# Tuning a minibinder against a Salmonella nucleoside transporter

An arginine sits on a loop of our target, offering a positive charge and several hydrogen-bond donors near strands rich in glycine, isoleucine and valine. The target is a nucleoside transporter from Salmonella enterica, possibly just one domain of it.

Target sequence: MKDGIYTVAFESSLQSVGEGIAVVSGGRVHGGDIAFTCQGRLTPPWLELEVCPYRNDIPSTLGIEGNYTLEMRYREEREGEYHFSGYVRGYPARRLDAHAVFLTPLLE

Starting binder, a helical protein of 70 residues: SSSSSSSYIEELRKLFRYLIKLLKEIIRSGTFDEEEVLRRLKEKFPGFSEEELRFYVNFLKIIFEAAKQH

A model of the two together, with the target as the first chain:
């Protein structure tokens, strides 16, 4: 997955939908949306993503209180567009699909 | 999330989409001016408190700084 800033659209097994931003740099991922931040590590074709809710007044997308880890697999669908599919560690029925679209290169 | 809070959540999503727009401008300019971003957010989203808006200004700053790392 090439380094850059991505817009992310995601949908969970609870039929929640969301939009976020992710920065990919050197096999590391930093991102978030209106309700949580996340950080993780790419080991192609895998992503391990730690999700940290930061607003108690916004319901969780996957219905889990506190921090959780996503175990995801990804593939490139076309240049700069990636599909992620995975689940919450420990809760395999709590699944997430995401589409990441390249927005811009990193700054130098 | 339920329908009772959907109006507030919708406004937050509009704010986040605007943050993405600002991020694009900031990346192209190579400079991040916290007070200018806050000023634009206050103008565009007067229904949010300054505390809430500063939270999202700081989020955008974190993303911008992460975008500079290699």
């Amino acid at each position: 997955m090439k380094d850059g800033i991505y817009t992310v659209a995601f949908e969970s097994s609870l039929q929640s939908v969301g939009e976020g931003i992710a920065v990919v740099s050197g096999g590391r991922v930093h991102g978030g949306d209106i309700a949580f931040t996340c950080q993780g590590r790419l080991t192609p074709p895998w992503l391990e993503l730690e999700v940290c809710p930061y607003r108690n007044d916004i319901p969780s997308t996957l219905g889990i209180e506190g921090n959780y880890t996503l175990e995801m697999r990804y593939r490139e669908e076309r240049e700069g567009e990636y599909h992620f599919s995975g689940y919450v560690r420990g809760y395999p029925a709590r699944r997430l699909d995401a589409h990441a679209v390249f927005l811009t290169p990193l700054l130098e | 999330s339920s329908s009772s809070s959907s109006s507030y959540i919708e406004e937050l999503r509009k704010l986040f989409r605007y943050l993405i727009k600002l991020l694009k401008e900031i990346i192209r300019s190579g400079t991040f001016d916290e007070e200018e971003v806050l000023r634009r957010l206050k103008e565009k989203f007067p229904g949010f408190s300054e505390e809430e808006l500063r939270f999202y200004v700081n989020f955008l700053k974190i993303i911008f700084e992460a975008a500079k790392q290699h």

Every structure and binding outcome here is computed rather than measured. Each candidate makes one or two binder mutations in the current lead, the best design so far.

Candidate 1. Binder I63, on helix 3, rests against target V23 and G31. Does I63→L improve binding? Prediction: yes, greatly. Leucine keeps V23 and trades G31 for target I21 and H30. It branches farther from the backbone than isoleucine, which probably fits these strands better. This becomes the current lead.

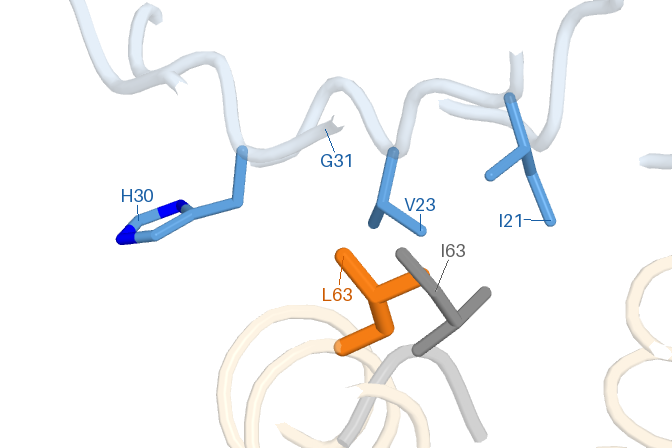
I63→L, with the old side chain gray, the new one orange, and target I21, V23, H30 and G31 blue. Dashes in these pictures mark polar contacts in a single prediction; the discussion ignores those that don't recur across predictions.

Candidate 2. On helix 1, binder F16 covers target I21, D33 and I34, while binder I27 touches target I5 and L106. What word describes binding after F16→N and I27→V? Prediction: decline, and a steep one. Asparagine meets target V17 and hydrogen-bonds to the E19 backbone, while valine keeps only I5. Lost hydrophobic cover may be responsible, but neither mutation is isolated.

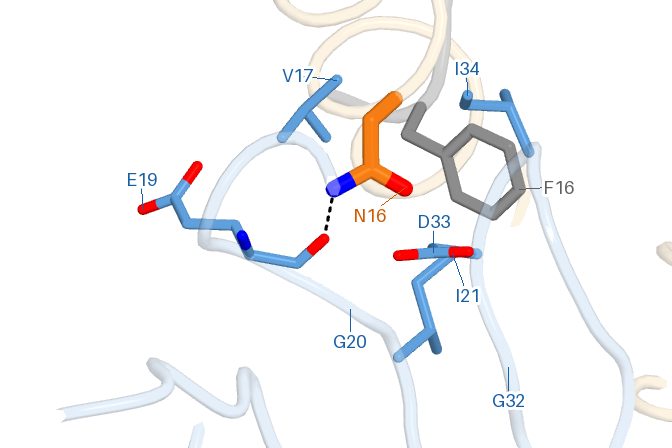
F16→N near target V17, E19, I21, D33 and I34.

Candidate 3. Binder F55 and Y56, on helix 3, both lean on target Y54, and Y56 also hydrogen-bonds to it. Do F55→E and Y56→H give the target a stronger partner? Prediction: no, a much weaker one. Histidine stays against Y54 without the hydrogen bond, and glutamate only grazes it. Together they may loosen this aromatic cluster.

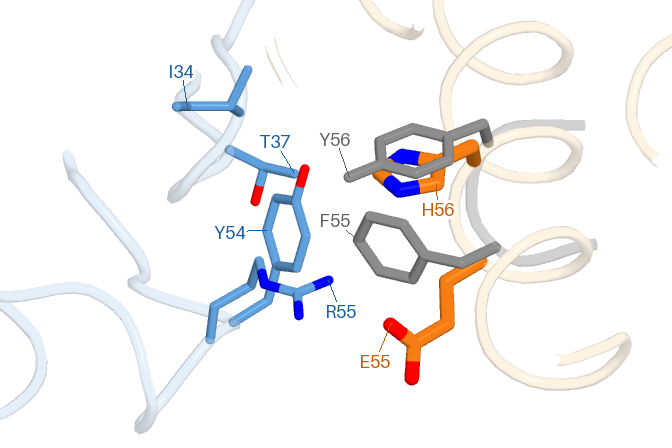
F55→E and Y56→H beside target I34, T37, Y54 and R55.

Candidate 4. Binder F16 lies over target I21, D33 and I34, and binder A67, late in helix 3, meets target L106. Would F16→M with A67→G mature affinity? Prediction: no, affinity erodes sharply. The binder has no reliable placement, so contacts cannot explain the result, though glycine generally destabilizes helices.

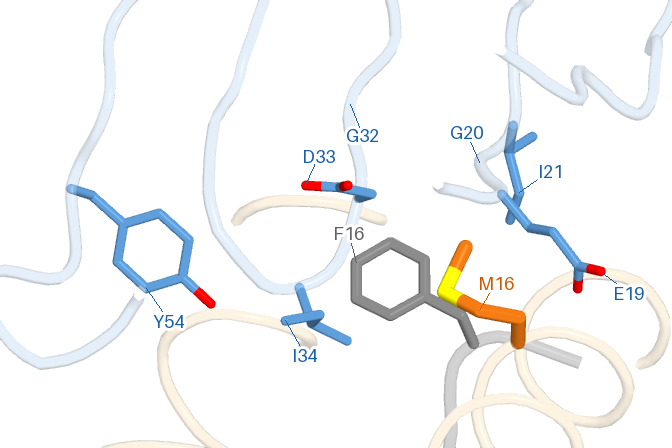
F16→M near target I21, D33, I34 and Y54.

Candidate 5. Binder Y56 rests on target Y54 and hydrogen-bonds to it. With Y56→H alone, does the binder hold on any differently? Prediction: yes, it loses much of its hold. Histidine scarcely reaches Y54, suggesting that this particular lead depends on tyrosine's longer reach.

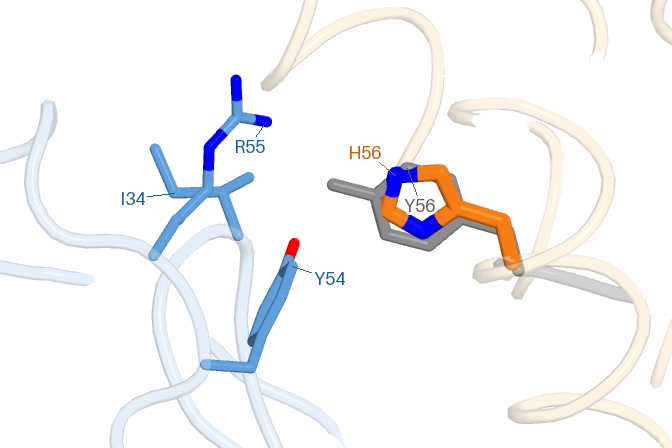
Y56→H beside target I34, Y54 and R55.

Candidate 6. On helix 3, binder F55 touches target Y54, and binder F59 spans target I21, G31, G32 and T37. Would F55→V with F59→N bind more strongly or more weakly? Prediction: far more weakly. No trustworthy bound arrangement emerges. Glycines leave flat backbone exposed for a ring to cover, so losing F59 is a plausible but unproven cause.

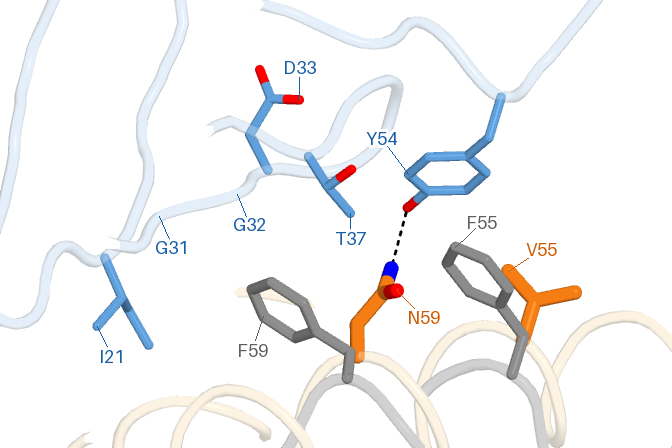
F55→V and F59→N near target I21, G31, G32, T37 and Y54.

Candidate 7. Binder F16 contacts target I21, D33 and I34, while binder R28, farther along helix 1, brushes target L107. Do F16→S and R28→I improve binding? Prediction: no, they make it much worse. Serine hydrogen-bonds to the target's E19 backbone, and isoleucine finds no lasting partner. The bond may not repay the lost packing in this lead, though either mutation could be costly.

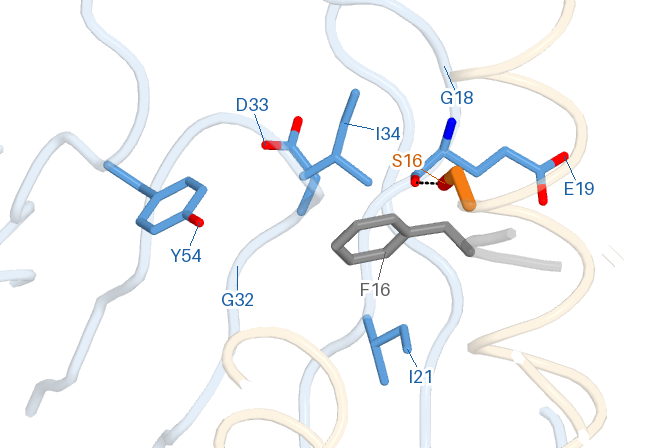
F16→S near target E19, I21, D33 and I34.

Candidate 8. Binder R28 makes only glancing contact with target L107. What does R28→W do to binding? Prediction: decline. Tryptophan also just skims L107, so the contacts offer no explanation.

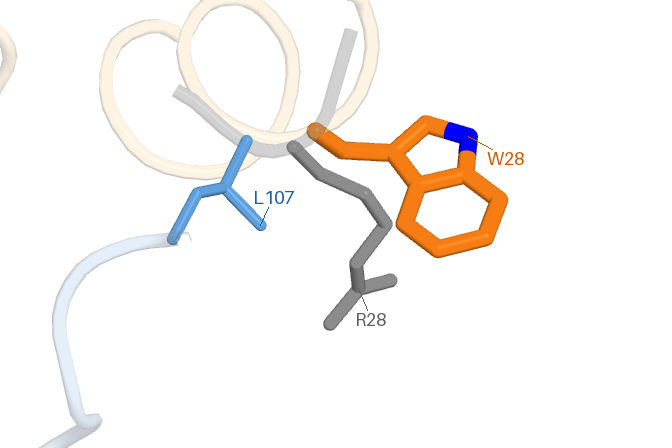
R28→W beside target L107.

Candidate 9. Binder L12, on helix 1, touches target I34, and binder L63 nestles among target I21, V23 and H30. Do L12→S and L63→V make a stronger partner? Prediction: no, a far weaker one. The model cannot place this binder with confidence. Both mutations remove hydrophobic bulk from the interface, and either could account for the drop.

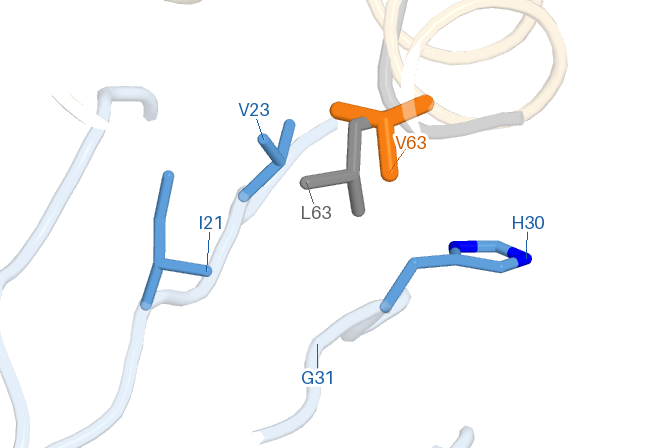
L63→V laid onto the earlier design's pose, with target I21, V23, H30 and G31.

Candidate 10. Binder L23, on helix 1, sits against target I5 and I21, and binder F55 against target Y54. Would L23→F with F55→E count as affinity maturation? Prediction: yes, affinity improves. Phenylalanine keeps both isoleucines and adds target V23, while glutamate just reaches target R55. Fuller hydrophobic cover and complementary charge could each help. Both mutations join the current lead.

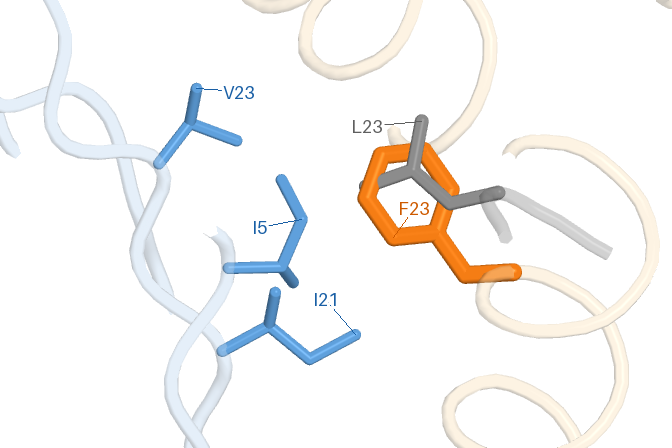
L23→F with target I5, I21 and V23.

Candidate 11. Binder E52, on helix 3, forms a salt bridge with target R55. Binder Y56 now touches target I34 and Y54, and hydrogen-bonds to R55 and the I34 backbone. Do E52→D and Y56→H change the binder's hold? Prediction: yes, it loosens greatly. Aspartate hardly reaches R55, and histidine keeps Y54 and R55 but loses I34. Shortening both side chains may leave these target loops poorly gripped.

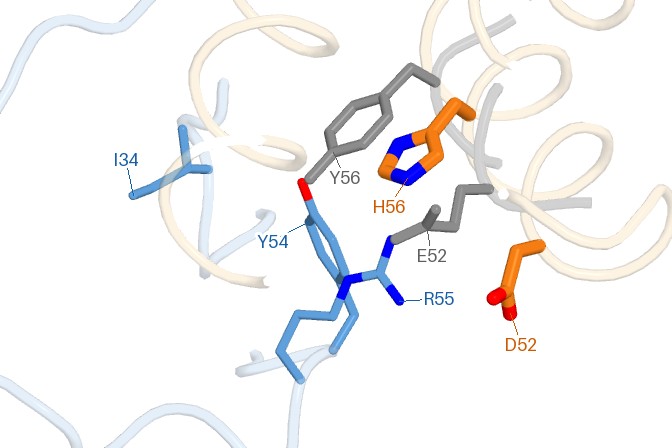
E52→D and Y56→H beside target I34, Y54 and R55.

Candidate 12. Binder F16 now spreads across target E19, G20, I21, D33 and I34. Would F16→N alone make a stronger or weaker binder? Prediction: neither, it seems equivalent. Asparagine hydrogen-bonds to the target backbone at V17, E19 and I34, which may offset the missing ring in this setting. The current lead keeps F16.

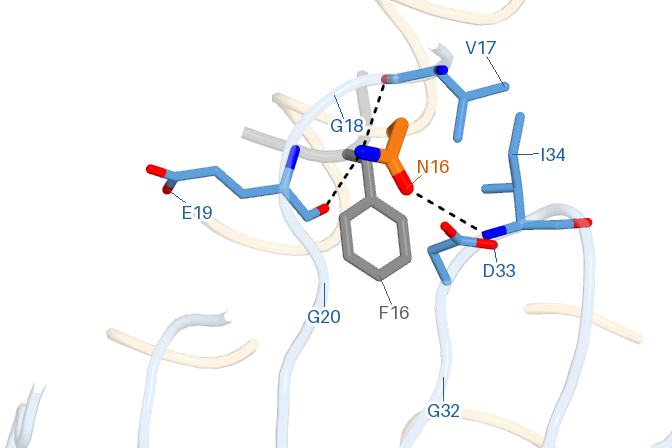
F16→N among target V17, E19, G20, D33 and I34.

Candidate 13. Binder S7, on helix 1, and I62, on helix 3, have no consistent target contacts. Do S7→E and I62→F improve binding? Prediction: yes. Phenylalanine settles against target H30 and T37, and binder E55 gains a salt bridge with target R55. Binder E7 remains unengaged, so the ring is the likelier contributor, although it is not tested alone. Both mutations carry forward.

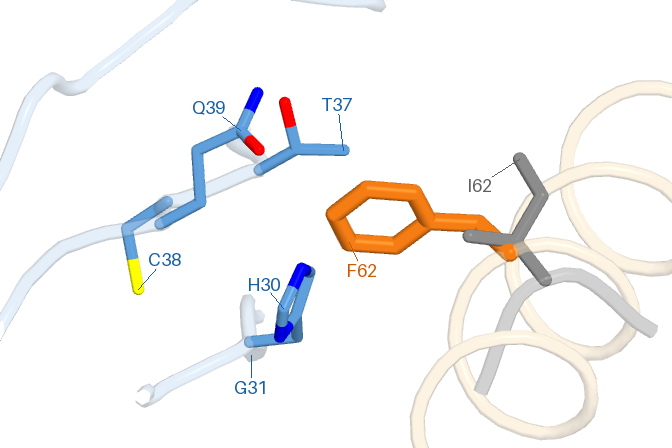
I62→F near target H30, G31, T37, C38 and Q39.

Candidate 14. In the binder's loops, T31 has no stable partner and Q69 grazes target S25. What effect do T31→R and Q69→G have on binding? Prediction: essentially none. Arginine finds no partner either, and glycine still only brushes S25. Both positions appear peripheral, and the current lead stands.

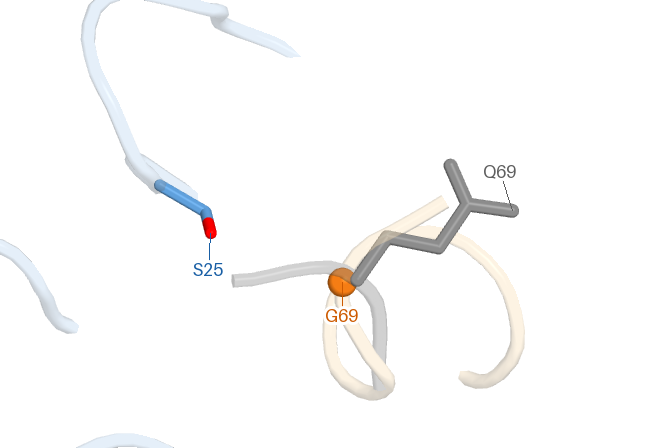
Q69→G beside target S25.

Candidate 15. Binder Y8, on helix 1, hydrogen-bonds to target R55. Does Y8→R give the target a stronger partner? Prediction: no, a weaker one. The new arginine pairs with target D57 but sits close to R55, which loses its salt bridge to binder E55. Repulsion between the positive charges probably outweighs the gain.

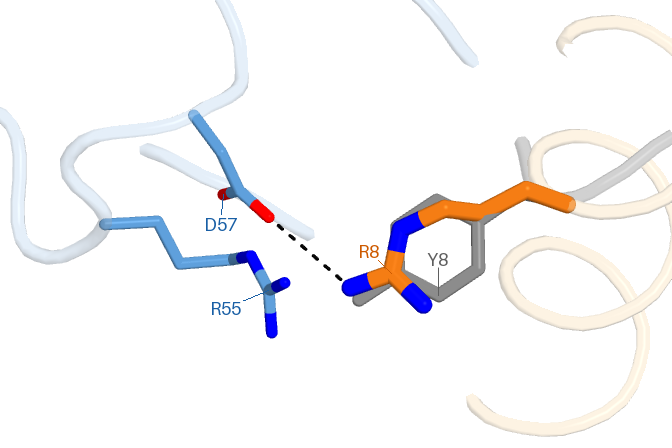
Y8→R with target R55 and D57.

Candidate 16. Binder F16 covers target E19 through I21, D33 and I34, while binder Y56 engages target I34, Y54 and R55. Would F16→N with Y56→H mature affinity? Prediction: no, it stays about flat. Asparagine hydrogen-bonds to the target backbone at E19 and I34. Histidine touches all three of tyrosine's partners and hydrogen-bonds to Y54 and R55. These contacts may compensate, suggesting that histidine's cost depends on its surroundings. Neither mutation is kept.

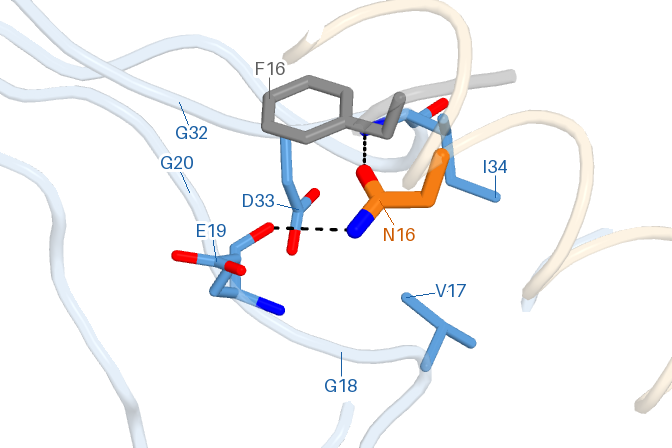
F16→N near target V17, E19, G20, D33 and I34.

Candidate 17. Binder E36, on helix 2, makes no regular contact with the target. With E36→D, does the binder hold on any differently? Prediction: not really. Aspartate keeps the charge and also stays off the interface, which likely explains the tie. The current lead is unchanged.

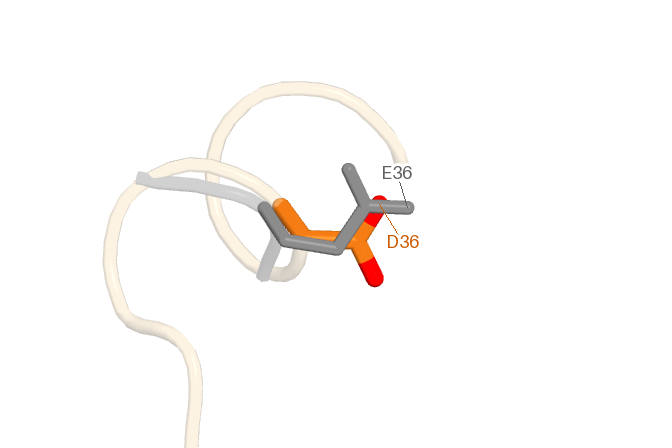
E36→D, with no target residue close enough to draw.

The best design is candidate 13, which carries S7→E, L23→F, F55→E, I62→F and I63→L. Its interface is confidently modelled, and it is predicted to bind far better than the start.

Final sequence: SSSSSSEYIEELRKLFRYLIKLFKEIIRSGTFDEEEVLRRLKEKFPGFSEEELREYVNFLKFLFEAAKQH

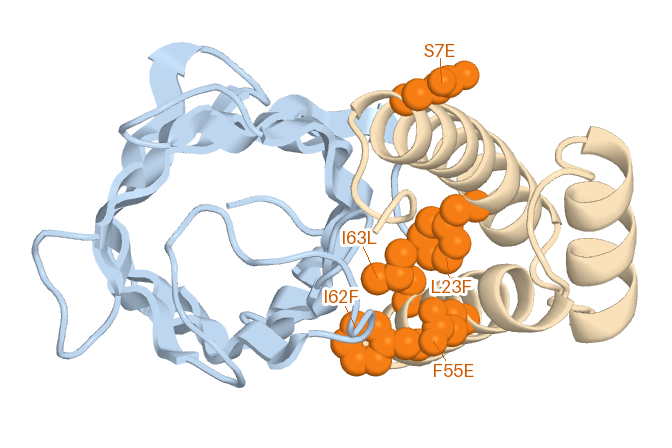
The final complex, with the target pale blue, the binder pale orange, and side chains that differ from the start as orange spheres.

So what does this target want? The predictions favor broad hydrophobic cover over its strands, around I5, I21, V23, H30 through G32, and T37. Leucine at binder position 63 has the clearest support. Phenylalanines at binder positions 23, 59 and 62 also look useful, as does binder L12 against target I34, though that evidence comes from paired mutations.

Around target R55, the predictions favor acidic and hydrogen-bonding partners: binder E52, E55, Y8 and Y56. Tyrosine at 56 and phenylalanine at 16 are the dependable choices, since histidine and asparagine, respectively, break even only in some settings where they form several hydrogen bonds.

The predictions argue against placing a positive charge beside target R55, putting tryptophan at binder position 28, or shrinking interface side chains without replacing their contacts.